Q: What surface does this nanobody cover on its target, a NUDIX domain-containing protein from Hyphomicrobiales?

The target sequence: MKTRIAGRKVVYSGYVTVSKNNILTGDREIEREIVDQADAAAILPFDPERKVATLVRLLRAPVLLRGLQEELLEAPAGVIDPGEGAAEAARRELLEETGLTPNRVEHVATVWSTPGVSTERVALYLATYSPDSRNGEGGGLDGENENITVVELPLATLADSRRILDMKTLTLVLAMRLRRPELFGAEAGTSNSTEG

The starting binder: QVQLVESGGGLVQAGGSLRLSCAASGFTLSIVDNYWYRQAPGKEREWVAAIRRYGGRTEYADSVKGRFTISRDNAKNTVYLQMNSLKPEDTAVYYCYVAALTHYWGQGTQVTVSA

Predicted complex (target, then binder):
């Protein structure tokens, strides 16, 4: 069995590229539209002392088109540059979007974002920061057409997964809850009262 | 249809200056990162300079820092590379590159620096 792309034709080229692709699988040939996207990195920074995280809120045109809402609350993210490592891209995007330089960066997973149509993979990171970590303003100020708002939220607020409607961001919040559950809830009980 | 068209290359004596331009059509440059890369004969393509989306922060390879300046004119949808104090080692084909969701490259413009 030799599954392969046997033919490819670009049918649109703009902010994204769309191609029509002939795929040979077994004795069959099927056609699929593919959105060609570069890989990206996403990073969710949190302050374990203050129990907060920093996210961005930005306009998402596909969300607006659906008429359900205009903006999403997201982990900072962006395209990985040629010759750039994924962790390096994550740090760069964090600085550019929020002004933060993180203390520690930890890889969570590298995943396909929308494999039914897109070539994009996203490298997912958690990072720690402290009040002294801010090195710039962040946001898309000079000449940008998109509005980005930097938002610092309590981790307890993020524990309500219904507030996070972006898949990469939800994944990172859930990963943080699994790795650091003590940051998300108050454990009130006998162990706290007996051990001090 | 996205097009990136470089211009401004040529032959220049060492110590001289050139200004490269990359005019974009079918795409707004200010919403993505913009780059200059170069490729000398027999060498791999290397990064030279970047101008970022969000605030337009600039970055440079160590080999050109202090001599080259990247800038963007949003009204003309054009990115520039001002190259001063040119050296023979700067001889290369210079490429405009845009990091949209898809990678786009220009065709390149030749810069030759004579001793």
């Amino acid at each position: 069995m030799k599954t392969r792309i046997a033919g490819r034709k670009v049918v649109y080229s703009g902010y994204v590229t769309v191609s029509k692709n002939n795929i040979l699988t077994g004795d069959r040939e099927i056609e699929r539209e593919i959105v060609d996207q570069a890989d990206a990195a996403a990073i969710l920074p949190f302050d374990p002392e203050r129990k907060v995280a920093t996210l961005v809120r930005l306009l998402r045109a596909p969300v607006l088109l659906r008429g359900l809402q205009e903006e999403l609350l997201e982990a900072p993210a962006g395209v990985i540059d040629p010759g750039e490592g994924a962790a390096e891209a994550a740090r760069r995007e964090l600085l550019e979007e929020t002004g933060l330089t993180p203390n520690r960066v930890e890889h969570v997973a590298t995943v396909w974002s929308t494999p039914g149509v897109s070539t994009e993979r996203v490298a997912l990171y958690l990072a720690t920061y402290s009040p002294d970590s801010r090195n710039g303003e962040g946001g898309g100020l000079d000449g940008e057409n998109e509005n980005i708002t930097v938002v610092e939220l309590p981790l307890a607020t993020l524990a309500d997964s219904r507030r996070i409607l972006d898949m990469k961001t939800l994944t990172l919040v859930l990963a943080m809850r699994l790795r650091r559950p003590e940051l998300f809830g108050a454990e009130a009980g006998t162990s706290n009262s007996t051990e001090g | 249809q996205v097009q990136l068209v470089e211009s401004g290359g040529g032959l220049v004596q060492a110590g001289g200056s050139l200004r490269l331009s990359c005019a974009a059509s079918g795409f707004t440059l200010s919403i993505v990162d913009n780059y200059w890369y170069r490729q000398a004969p027999g060498k791999e393509r290397e990064w030279v300079a970047a101008i970022r989306r969000y605030g337009g922060r600039t970055e440079y390879a160590d080999s050109v820092k202090g001599r080259f300046t990247i800038s963007r004119d949003n009204a003309k949808n054009t990115v520039y590379l001002q190259m001063n104090s040119l050296k023979p080692e700067d001889t290369a084909v210079y490429y405009c590159y845009v990091a949209a969701l898809t990678h786009y490259w220009g065709q390149g413009t030749q810069v030759t620096v004579s001793a």

A: Its CDR3 lies along target residues S13 to T17 and D36 to A38, while CDR2 faces an acidic patch around target E93, E96 and E97. CDR1 reaches target Y15 and D81. Numbering is sequential along each chain, with no antibody scheme. All structures and outcomes here are computed, not measured.

Q: What does R to K at binder position 53 do?

A: R53, in CDR2, forms salt bridges with target E93 and E97. The variant scores about level with the start, which remains the reference, meaning the best design so far. K53 makes no lasting contact, so the contacts don't explain the tie.

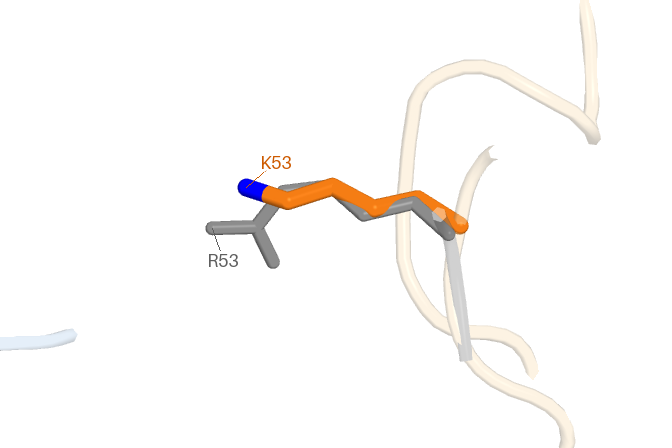
R to K at position 53, with the old binder overlaid on the new pose, the old side chain gray and the new orange; target residues, otherwise blue, are too distant to appear. In every panel, a dashed line is a polar contact in that particular model; a bond that most other predictions lack is treated as absent in the text.

Q: And Y to K at position 104?

A: In CDR3, Y104 rests against target G14 and hydrogen-bonds to its backbone and to S13 and T17. The change is a predicted gain and enters the reference. K104 keeps those bonds, suggesting that the ring is dispensable. Binder V2 gains a backbone bond with target S13, though binder L101 and T102 lose some contacts.

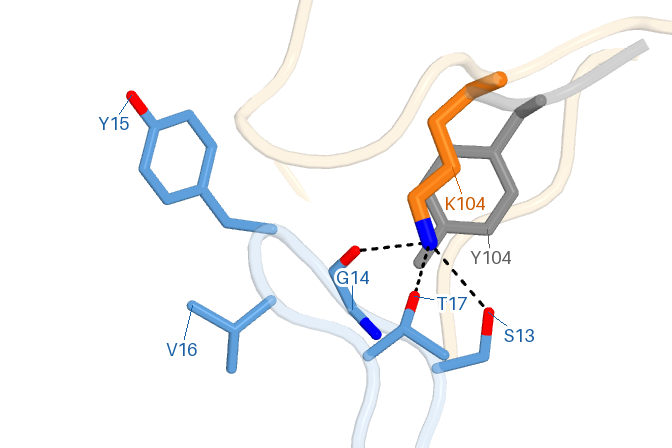
Y to K at position 104, beside target S13 to T17.

Q: What about Y to M at position 35 with L to P at position 101?

A: Y35, in CDR1, touches and hydrogen-bonds to target D81. L101, in CDR3, touches target Y15 and pairs backbones with A38. This variant scores far above the reference and replaces it. M35 still meets D81, while P101 keeps leucine's contacts and adds target V16. Proline may stiffen the loop in a useful shape, but neither change can be credited alone.

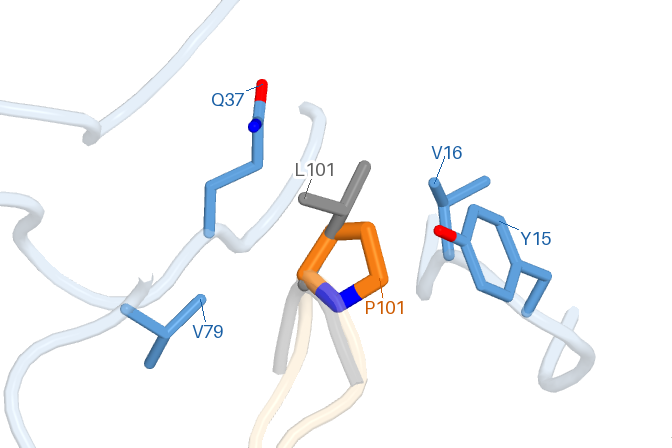
L to P at position 101, with target Y15, V16, Q37 and V79.

Q: How does R to T at position 53 fare?

A: R53 now bonds to the backbone of target A77 as well as bridging to E93 and E97. Threonine is strongly disfavored by the calculation. The model finds no reliable placement, perhaps because a short, neutral side chain cannot engage those acids.

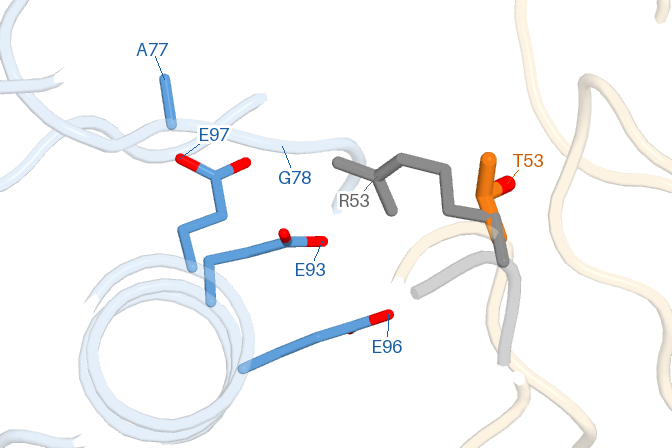
R to T at position 53, with target A77, E93 and E97.

Q: And R to H at position 53?

A: The same arginine links to target A77, E93 and E97 are at stake. The predicted loss is large, and the pose is uncertain. Histidine is shorter and mostly uncharged, so it probably suits the acidic patch poorly.

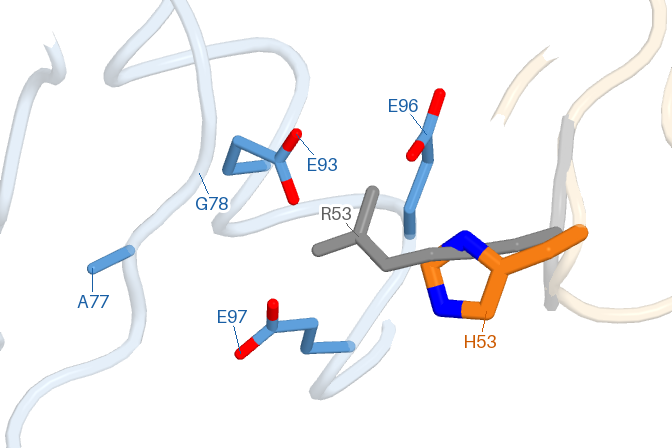
R to H at position 53, overlaid on the earlier pose near target A77, E93 and E97.

Q: What of R to Y at position 57 with T to M at position 102?

A: R57, in CDR2, only grazes target L95 and E96. T102, in CDR3, sits against target T17 and bonds to the backbones of T17 and D36. By the model, this variant is far less likely to bind. With no dependable pose, the cause cannot be traced to either change.

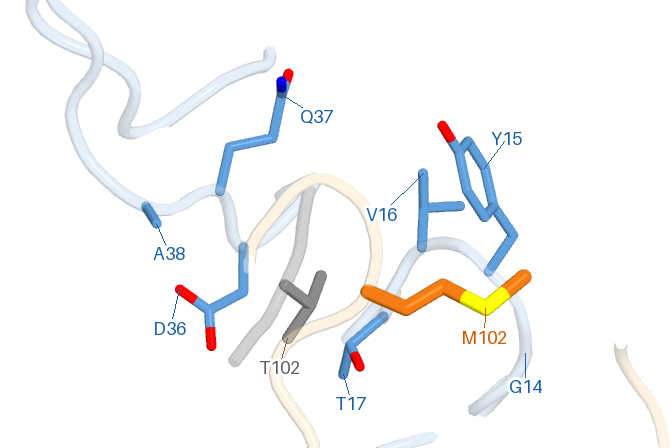
T to M at position 102, overlaid on the earlier pose near target T17 and D36.

Q: What does R to K at position 53 do in the current reference?

A: Here R53 holds target E93 and E97, plus the A77 backbone. The variant scores below the reference. K53 only brushes E93, although binder R57 gains a salt bridge to target E96. Arginine's branched tip may matter more once it also engages A77, which would fit the earlier tie.

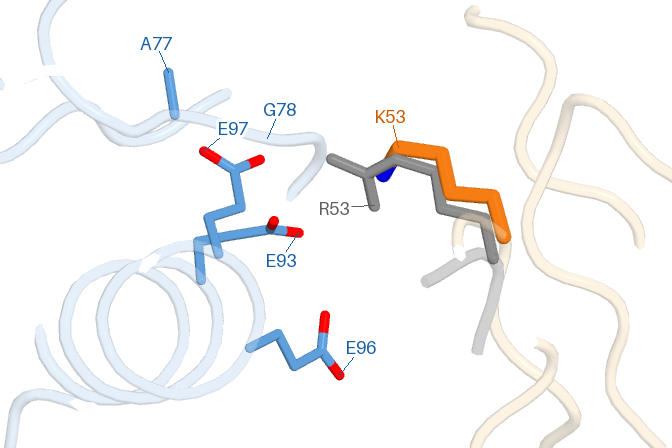
R to K at position 53, with target A77, E93, E96 and E97.

Q: How about Y to G at position 54 with P to V at position 101?

A: Y54, in CDR2, lies against target E97 and I148, and P101 meets target Y15, V16 and A38. The pair is expected to reduce affinity. V101 keeps those partners and adds contacts, whereas G54 merely skims target L141 and D142. Losing either the aromatic ring or proline's rigidity could be responsible.

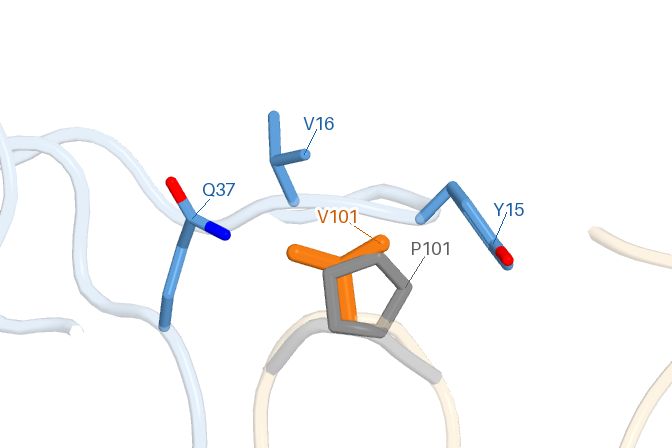
P to V at position 101, with target Y15, V16 and Q37.

Q: And M to F at position 35 with R to L at position 53?

A: M35 touches target D81, and R53 engages target A77, E93 and E97. The variant scores far below the reference and has no trustworthy pose. Leucine cannot form salt bridges, a plausible cause, though phenylalanine may contribute.

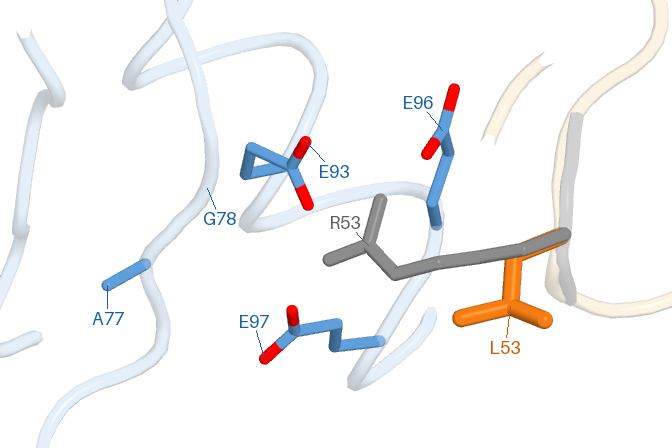
R to L at position 53, overlaid on the earlier pose near target A77, E93 and E97.

Q: What happens with G to E at position 55?

A: G55, in CDR2, has no stable contact with the target. The change brings a large predicted loss. E55 hardly reaches target L141, and binder Y54 loses its packing against target E97. The loop may need glycine's flexibility, or the acidic surface may repel the added charge.

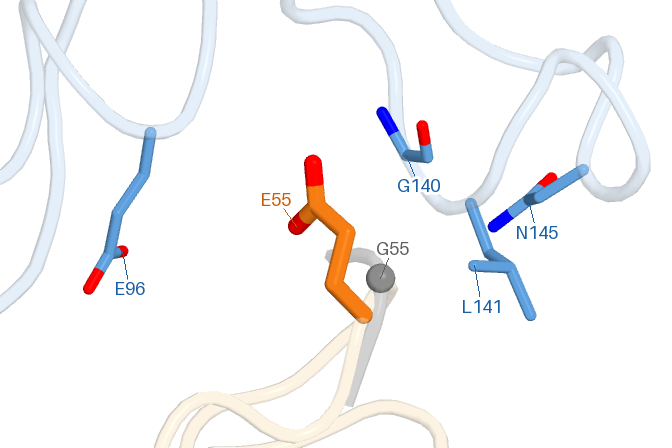
G to E at position 55, with target E96, G140, L141 and N145.

Q: What about M to F at position 35 with G to D at position 55?

A: M35 leans on target D81, while G55 has no steady partner. The calculation heavily disfavors the pair and leaves the pose unresolved. Another acid at 55 may cause the same trouble as glutamate, but phenylalanine's share is unknown.

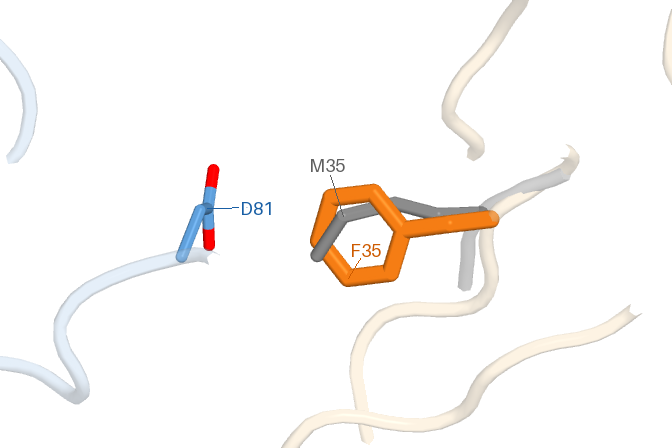
M to F at position 35, beside target D81.

Q: And Y to W at position 54 with A to F at position 100?

A: Y54 contacts target E97 and I148, and A100, in CDR3, contacts target Y15. These changes are expected to reduce affinity sharply. W54 keeps I148 but trades E97 for N147, F100 covers target G14 and Y15, and binder V2 loses its bond to target S13. The extra bulk may shift the binder's seating.

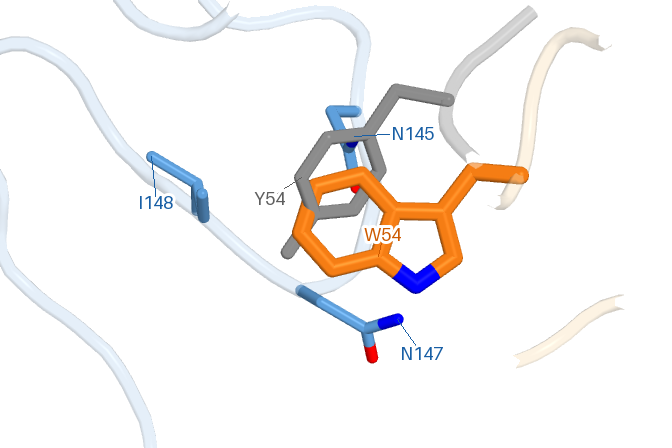
Y to W at position 54, with the old binder overlaid on the new pose near target N145, N147 and I148.

Q: What of Y to M at position 97 with T to A at position 102?

A: Y97, in CDR3, touches target P82, and T102 bonds to the target backbone at T17 and D36. The variant is favored by the calculation and becomes the reference. M97 still meets P82, A102 makes only glancing contacts, and binder H103 gains a bond to the backbone of target I80. Smaller side chains may let CDR3 settle differently, though their effects cannot be separated.

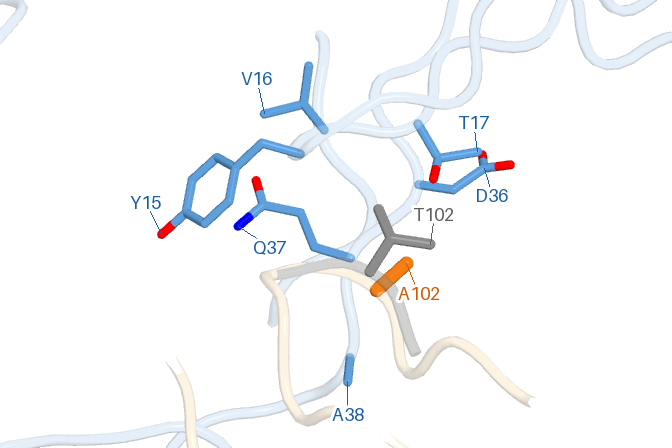
T to A at position 102, with target T17, D36, Q37 and A38.

Q: How does K to S at position 104 fare?

A: K104 hydrogen-bonds to target S13, T17 and the G14 backbone. By the model, the variant is less likely to bind. S104 holds no steady contact, probably lacking the reach that lysine and tyrosine share.

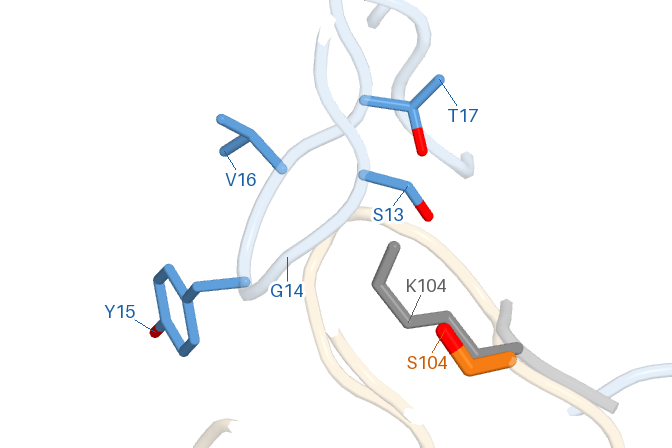
K to S at position 104, beside target S13 to T17.

Q: And I to E at position 31 with E to L at position 59?

A: I31, in CDR1, rests on target Y15, while E59, in CDR2, scarcely meets target R92. The result is a predicted loss. E31 has no lasting contact, and L59 just grazes target E96. Lost nonpolar packing against Y15 may be the cost, but neither change is isolated.

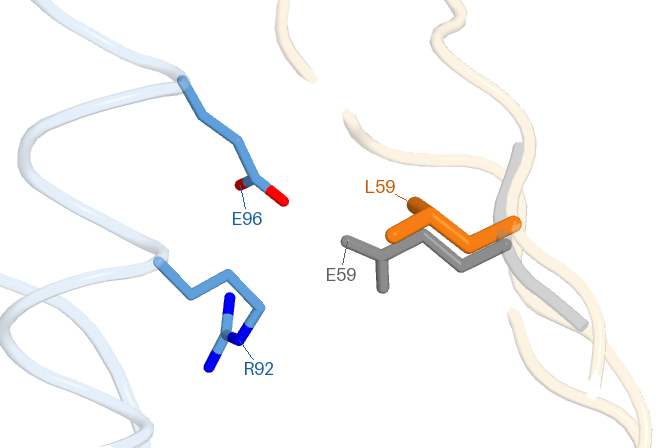
E to L at position 59, with target R92 and E96.

Q: Which design comes out best overall?

A: The one with Y to M at positions 35 and 97, L to P at position 101, T to A at position 102 and Y to K at position 104. It scores far above the start, and its interface is predicted with confidence.

Its sequence: QVQLVESGGGLVQAGGSLRLSCAASGFTLSIVDNMWYRQAPGKEREWVAAIRRYGGRTEYADSVKGRFTISRDNAKNTVYLQMNSLKPEDTAVYYCMVAAPAHKWGQGTQVTVSA

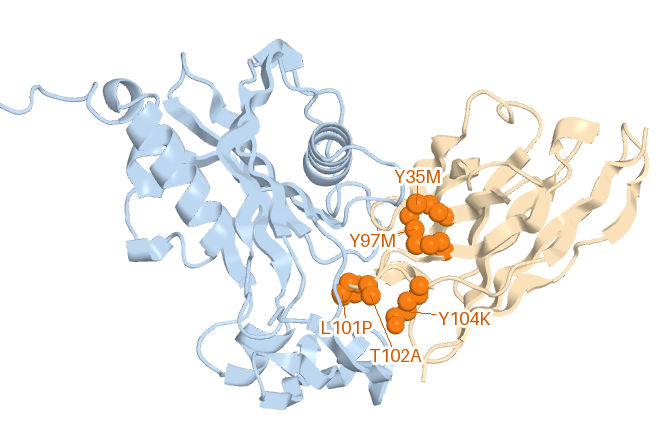
The whole final complex, with the target pale blue, the binder pale orange and the changed side chains as orange spheres.

Q: What does this target want from a binder?

A: At the acidic patch, the predictions favor arginine at binder position 53, reaching target A77, E93 and E97, followed by tyrosine at 54 and glycine at 55. At 104 they favor a long hydrogen-bond donor for target S13, G14 and T17, with lysine ahead of tyrosine. Paired changes also support, less directly, moderately sized nonpolar side chains: binder I31 and P101 on target Y15, M35 on target D81 and M97 on target P82, with a small alanine at 102. The predictions argue against shorter or neutral residues at 53, acids at 55, a short side chain at 104, and added bulk at 54 and 100 together.